Tuning a minibinder against a bacterial DUF4186 protein

Target, a bacterial DUF4186 domain-containing protein (possibly one domain of it): MLAHEEWLKIDLFTRIERSDFRMRFVPREADKQYVREKGLSVVQKHAEDFVKKRLAPAHPKNDGKQTPMRGAPKGHPVFLAQHATATCCRGCLEKWHGIPQGRELTEEEQKYVVDVLMKWIKRWQ

Starting binder, 67 residues: QRYPRLSPEQKARLFAVIDELVEVNEADEDYDEELVDEVYARYLALARSFGLNFSSPHFARDVVADQ

Predicted structure:
């Protein structure tokens, strides 16, 4: 049985792959088509905006609900990525990524989250 | 433990409503935003009845799965 701090040191995607629940969030063809048509640079800019506006505040309103559980076309592949990588709410972000709740995310932490999201998206390209 | 410990029956009920929420969000042609809102409201009510005040169903699921 690993202490939580030692669990956090294990590669994130290895930890995700061990979670039956997180593994349920997979891209559909509509998500893949959205990324192909928009391009990774545009999708990354969307991710940056979503993270800054919805996740980064110290106390996001309706934390977690603001990140819809739906990909393209009516949602967004980034929202799907957030649920798959446990970056969907501040509680998940603390539990899975060790980033504390209760304060605004730093620019470095926002960049980290965006990098995680884009890495997930690229794994299904 | 910082959160109420749920019985196996309570966990099953909570996981079922969260699974339903994922399913209604995954619907293609039949996607129904009003149904999503209704299922989310059922999640909130159920979680609160167990003493869990999480707006994030996925955080709730992770916490409860850890015991």
């Amino acid at each position: 049985m690993l202490a939580h701090e030692e669990w956090l040191k294990i590669d994130l995607f290895t930890r995700i792959e061990r979670s039956d629940f997180r593994m349920r969030f997979v891209p559909r063809e509509a998500d893949k088509q959205y990324v192909r048509e928009k391009g990774l640079s545009v999708v990354q800019k969307h991710a940056e905006d979503f993270v800054k506006k919805r996740l980064a505040p110290a106390h996001p309103k309706n934390d977690g609900k603001q990140t819809p559980m739906r990909g393209a076309p009516k949602g967004h592949p980034v929202f799907l990525a957030q649920h798959a990588t446990a970056t969907c709410c501040r509680g998940c972000l603390e539990k899975w990524h060790g980033i504390p709740q209760g304060r605004e995310l730093t620019e470095e932490e926002q960049k980290y989250v965006v990098d995680v999201l884009m890495k997930w998206i690229k794994r299904w390209q | 433990q910082r959160y109420p410990r749920l019985s196996p029956e309570q966990k099953a009920r909570l996981f079922a409503v969260i699974d339903e929420l994922v399913e209604v969000n995954e619907a293609d042609e039949d996607y129904d935003e009003e149904l999503v809102d209704e299922v989310y409201a059922r999640y909130l009510a159920l979680a609160r009845s167990f003493g869990l005040n999480f707006s994030s169903p996925h955080f709730a699921r992770d916490v409860v799965a850890d015991q």

The site spans target helices bearing Phe21, Arg22, Arg24, Lys95 and Trp96, and loops bearing Asn62, Asp63, Met69, Arg70 and Cys89. The binder meets it mainly with its first and third helices and two loops. All structures and outcomes here come from a model's predictions, with nothing measured at the bench. Each variant is built on and compared with the working design, the best so far. Mutated residues are always the binder's.

1. Problem: In the first helix, Ile18 rests on target Phe21, while Asn25 touches target Met69 and hydrogen-bonds through its backbone to Arg70. What follows from Ile18 to Asn with Asn25 to Val? Solution: Predicted affinity falls, and the pair is dropped. The model cannot place the variant with confidence. A polar amide may suit Phe21 poorly, but either mutation could be responsible.

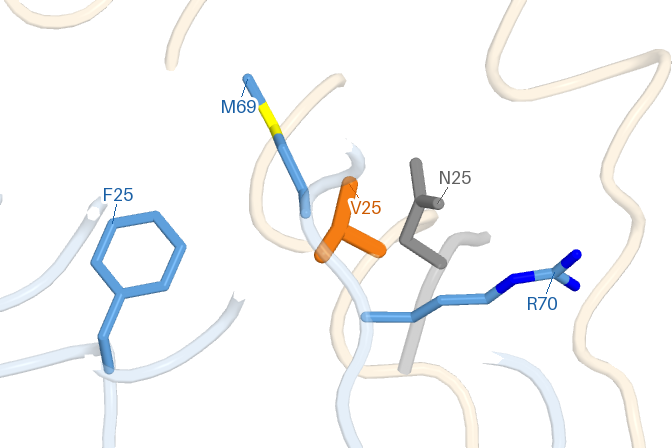
Asn25 to Val near target Phe25, Met69 and Arg70, with the old side chain gray, the new one orange and target residues blue. Throughout, dashed lines are the polar contacts of just the one model drawn; a bond that most other predictions lack is treated as absent in the text.

2. Problem: Asp62, in the third helix, forms a salt bridge with target Arg22, touches Lys95 and Trp96, and hydrogen-bonds to Trp96. How does Asp62 to Trp fare? Solution: The variant is less likely to bind, by the model, and is set aside. No reliable pose emerges. A bulky, neutral ring probably cannot replace a small acid between basic residues.

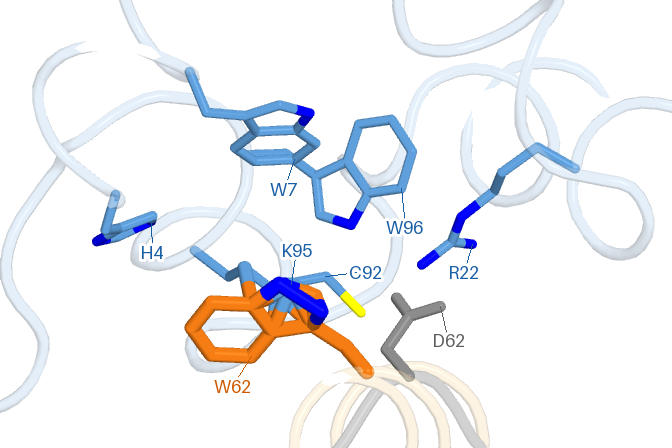
Asp62 to Trp near target Arg22, Lys95 and Trp96.

3. Problem: Neither Val36 in the second helix nor Phe54 in a loop steadily touches the target. What do Val36 to Ala and Phe54 to Leu do? Solution: Predicted affinity rises, and both enter the working design. Neither new residue makes steady contact, but binder Asn25 now lies against target Arg70, and binder Phe59 against target Cys89. The smaller side chains may let the binder settle differently, though their contributions cannot be separated.

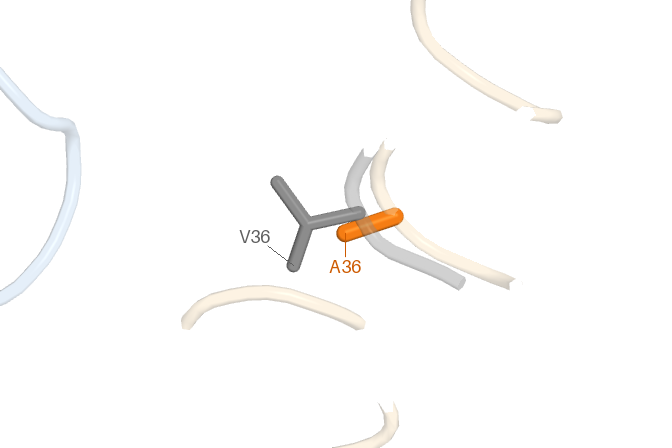
Val36 to Ala, with no target residue close enough to draw.

4. Problem: Asp37, in the second helix, has no steady target partner. Does Asp37 to Glu matter? Solution: By the model, binding becomes more likely, so Glu37 is kept. It has no steady partner either, leaving the gain unexplained by contacts. Glutamate's greater preference for helices may help.

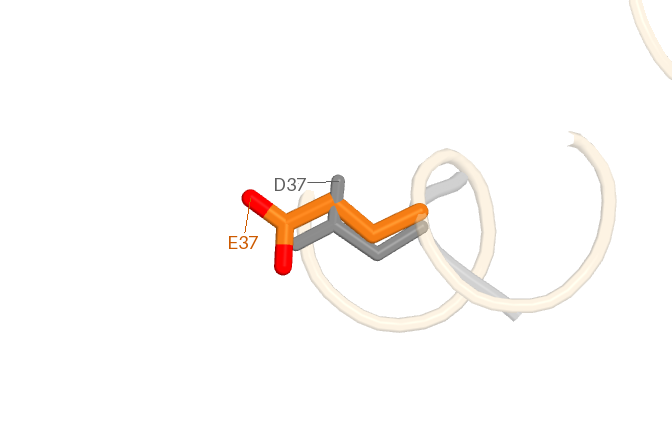
Asp37 to Glu, with no target residue close enough to draw.

5. Problem: Tyr31, in a loop, lies against target Arg70. What comes of Tyr31 to Gln? Solution: Predicted affinity drops, and Tyr31 stays. Gln31 holds no steady contact, although binder Glu37 gains a salt bridge to target Lys65. Tyrosine's broad ring probably gives arginine a better surface than a flexible amide does.

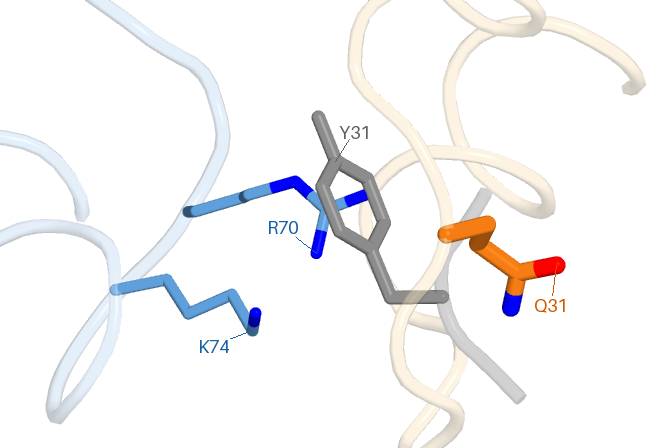
Tyr31 to Gln near target Arg70 and Lys74.

6. Problem: Tyr31 meets target Arg70, while loop residue Ser56 touches target Cys89 and shares a backbone hydrogen bond with Asp63. What about Tyr31 to Ala with Ser56 to Leu? Solution: The model finds binding far less likely, and both are discarded. The pose becomes uncertain. Losing the ring plausibly hurts, and leucine may crowd the target's loops, but Leu56 is never tested alone.

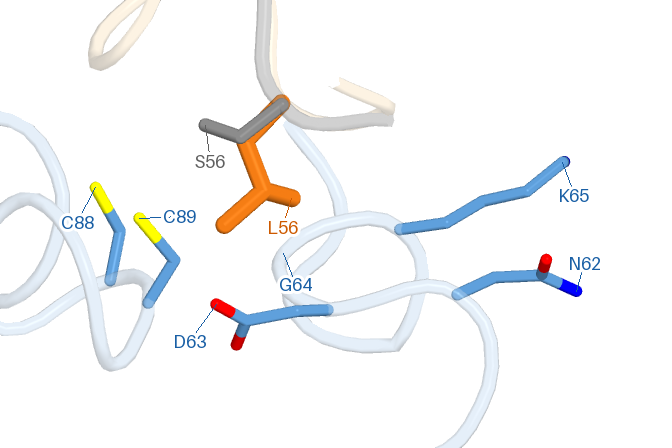
Ser56 to Leu, with the variant laid onto the earlier design's pose, near target Asp63, Cys88 and Cys89.

7. Problem: Loop residue Ser55 touches target Asn62 and hydrogen-bonds to the backbone of Asn62 and Asp63. What is the effect of Ser55 to Met? Solution: Predicted affinity rises sharply, and Met55 joins the working design. It keeps the Asn62 contact without those hydrogen bonds. Binder Tyr31 gains target Lys74 and binder His58 gains target Arg22, while binder Asp62 stops resting on target Trp96. The benefit may come from this wider adjustment.

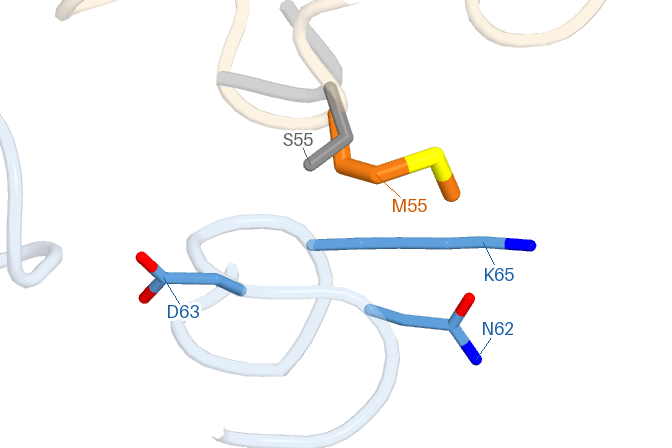
Ser55 to Met near target Asn62, Asp63 and Lys65.

8. Problem: Asn25 lies against target Met69 and Arg70, with a backbone hydrogen bond to the latter. What happens with Asn25 to Gly? Solution: Predicted affinity falls steeply, so Asn25 remains. Glycine only grazes both partners, and binder Ser56 loses its bond to target Asp63. Removing the side chain probably costs packing and loosens the helix.

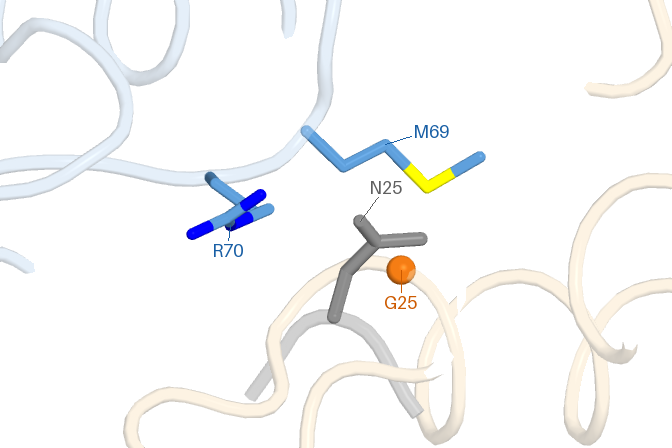
Asn25 to Gly near target Met69 and Arg70.

9. Problem: Leu35, in the second helix, makes no steady target contact. How does Leu35 to Ala compare? Solution: It is much less likely to bind, by the model, and is not kept. Ala35 also lacks a partner, yet binder Val22, Tyr31 and Met55 lose target Met69, Lys74 and Asn62, respectively. Leucine may support the fold that positions them.

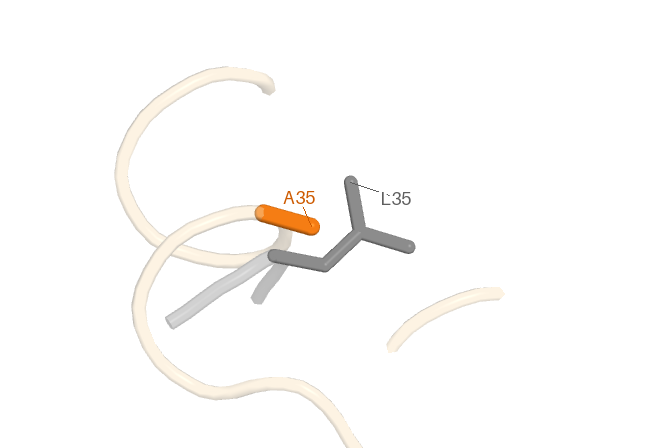
Leu35 to Ala, with no target residue close enough to draw.

10. Problem: Glu38, in the second helix, has no steady partner, and Met55 touches target Asn62. Where do Glu38 to Ala and Met55 to Ser lead? Solution: Predicted affinity falls a long way, and the working design stands. Ala38 makes no steady contact. Ser55 regains a bond to target Asp63, but binder His58 loses target Arg22. Undoing the mutation from variant 7 could account for the fall, so Ala38's effect is unclear.

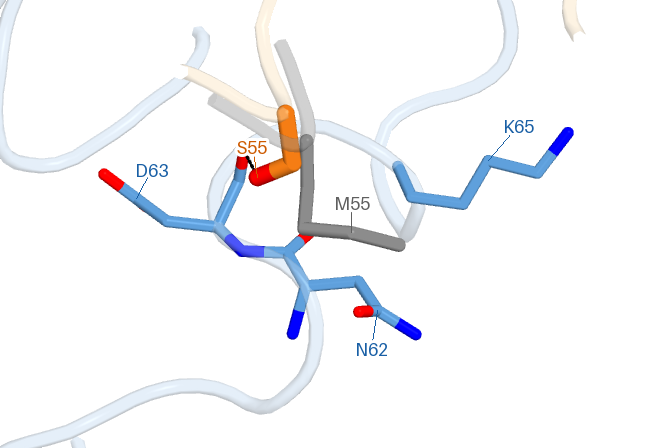
Met55 to Ser near target Asn62, Asp63 and Lys65.

11. Problem: Ala45, in the second helix, has no steady target contact, while Met55 meets target Asn62. What of Ala45 to Thr with Met55 to Ser? Solution: Binding is far less likely, by the model, and neither is retained. Thr45 finds no steady partner. Ser55 recovers both hydrogen bonds, but binder His58 packs less against target Arg22 and Cys88. The return to serine is again a sufficient suspect.

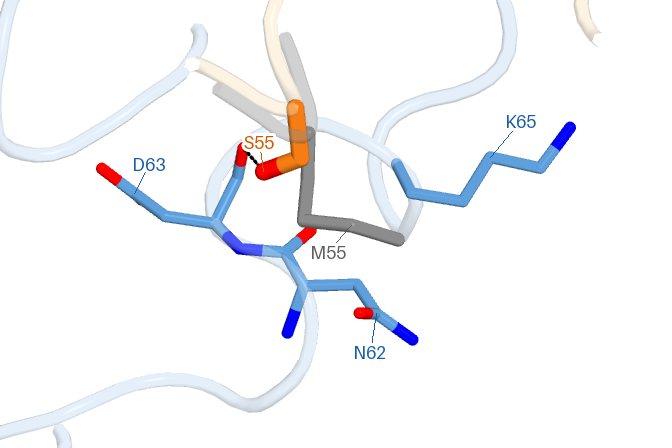
Met55 to Ser beside target Asn62, Asp63 and Lys65.

12. Problem: His58, in the third helix, touches target Phe21, Arg22, Phe25, Met69, His83 and Cys88, hydrogen-bonding to Arg22 and His83. What does His58 to Ala do? Solution: Predicted affinity is about level, and the working design is unchanged. Ala58 touches only Phe21, while binder Asp62 rests on target Trp96 again. Histidine's contacts may only offset the cost of burying a polar ring.

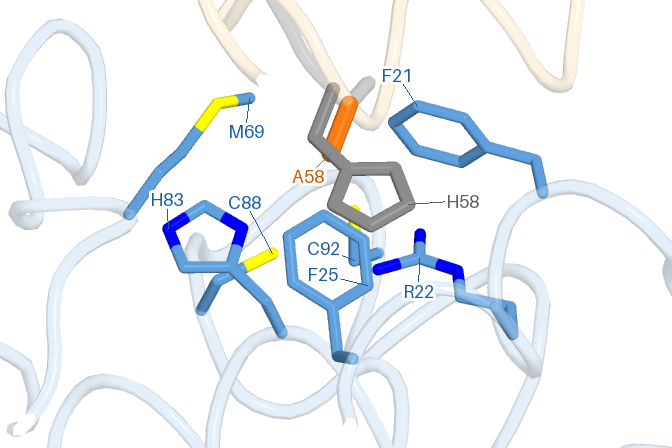
His58 to Ala among target Phe21, Arg22, Phe25, Met69 and His83.

13. Problem: Val22, in the first helix, nestles against target Phe21, Arg24 and Met69. How is Val22 to Phe received? Solution: Predicted affinity plunges, and Val22 stays. The model settles on no trustworthy pose. The ring is probably too large for a space that valine already fills.

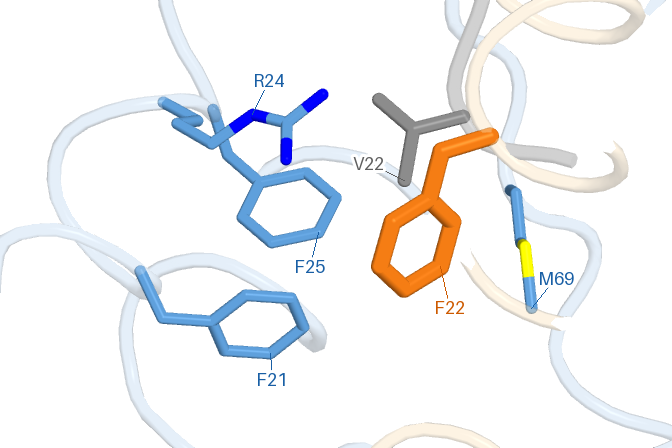
Val22 to Phe near target Phe21, Arg24, Phe25 and Met69.

14. Problem: Tyr31 touches target Arg70 and Lys74, and Arg61, in the third helix, touches target Phe21. What results from Tyr31 to Phe with Arg61 to Tyr? Solution: The model rates binding much less likely, and both are dropped. Phe31 keeps Arg70 but loses Lys74, and Tyr61 still meets Phe21. Binder His58 also loses target Arg22. The missing hydroxyl or the new ring at 61 could be responsible.

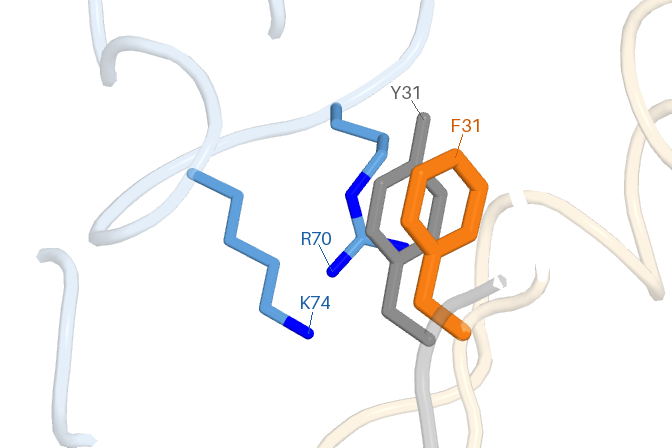
Tyr31 to Phe near target Arg70 and Lys74.

15. Problem: Met55 touches target Asn62, and His58 fills the pocket around target Phe21, Arg22 and His83. What do Met55 to Ser and His58 to Ala do together? Solution: Predicted affinity rises, and both enter the working design. Ser55 touches Asn62, Ala58 touches Phe21, and binder Asp62 regains its packing against target Trp96. The positions appear coupled: methionine is favored alongside His58, but serine alongside Ala58. Perhaps removing the ring relieves a strain that methionine had eased, though the contacts do not establish this.

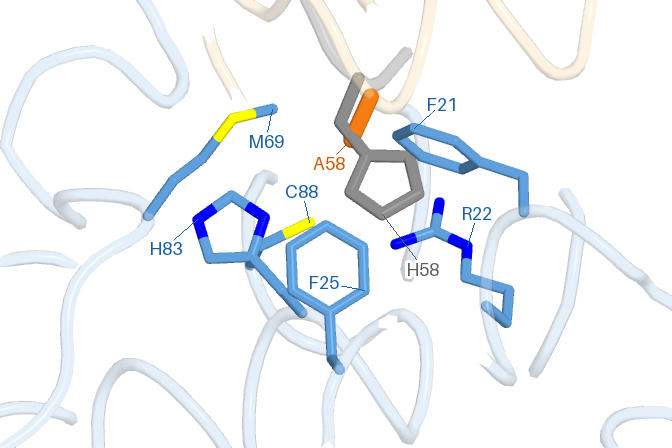
His58 to Ala near target Phe21, Arg22, Met69 and His83.

16. Problem: Phe59, in the third helix, lies against target Cys89, Gly91, Cys92 and Lys95. What changes with Phe59 to Tyr? Solution: Predicted affinity holds roughly steady, so Phe59 remains. Tyrosine touches the same residues, suggesting that the ring does the work and the hydroxyl adds little.

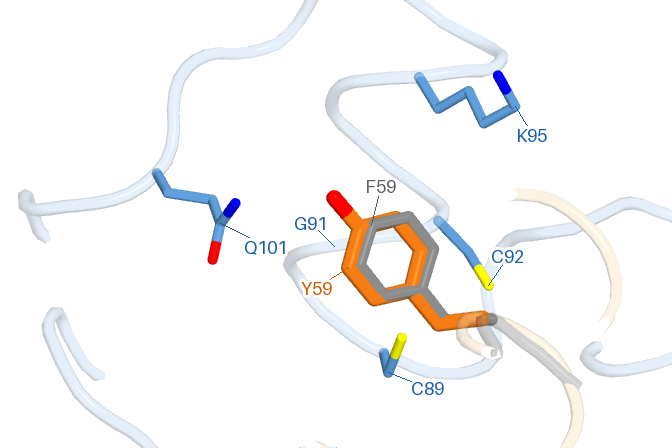
Phe59 to Tyr near target Cys89, Gly91, Cys92 and Lys95.

The best design overall is variant 15: QRYPRLSPEQKARLFAVIDELVEVNEADEDYDEELAEEVYARYLALARSFGLNLSSPAFARDVVADQ

It carries Val36 to Ala, Asp37 to Glu, Phe54 to Leu and His58 to Ala. By the model, it is far more likely to bind than the starting binder, and its interface is confidently placed.

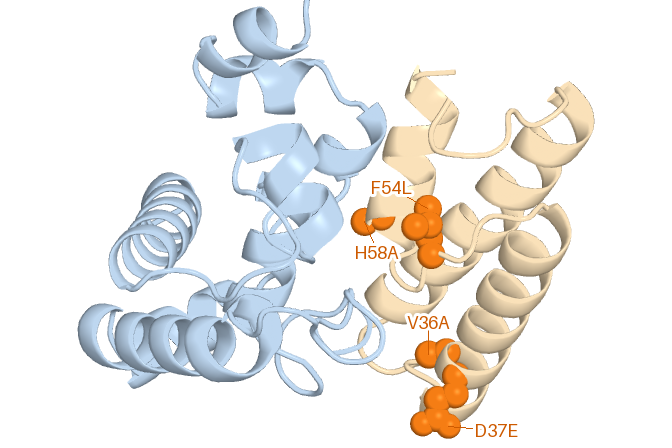
The final complex, with the target pale blue, the binder pale orange and side chains that differ from the start as orange spheres.

The predictions favor compact hydrophobic side chains around target Phe21 and Met69, especially binder Val22, with Ile18 and Leu21 alongside. They favor binder Asn25 and Tyr31 against target Arg70, and an aromatic ring at binder position 59 over target Cys89 and Cys92. A small acid at binder position 62 suits target Arg22 and Trp96. Binder Asp19 and Asp66 also pair with target Arg24 and Lys95, though neither is varied.

Binder positions 55 and 58 are best chosen together, with Ser55 and Ala58 the preferred pair and Ser55 and His58 the poorest tried. The predictions argue against large rings at binder positions 22 and 62, glycine at 25, glutamine at 31, and trimming Leu35, which matters without steadily touching the target.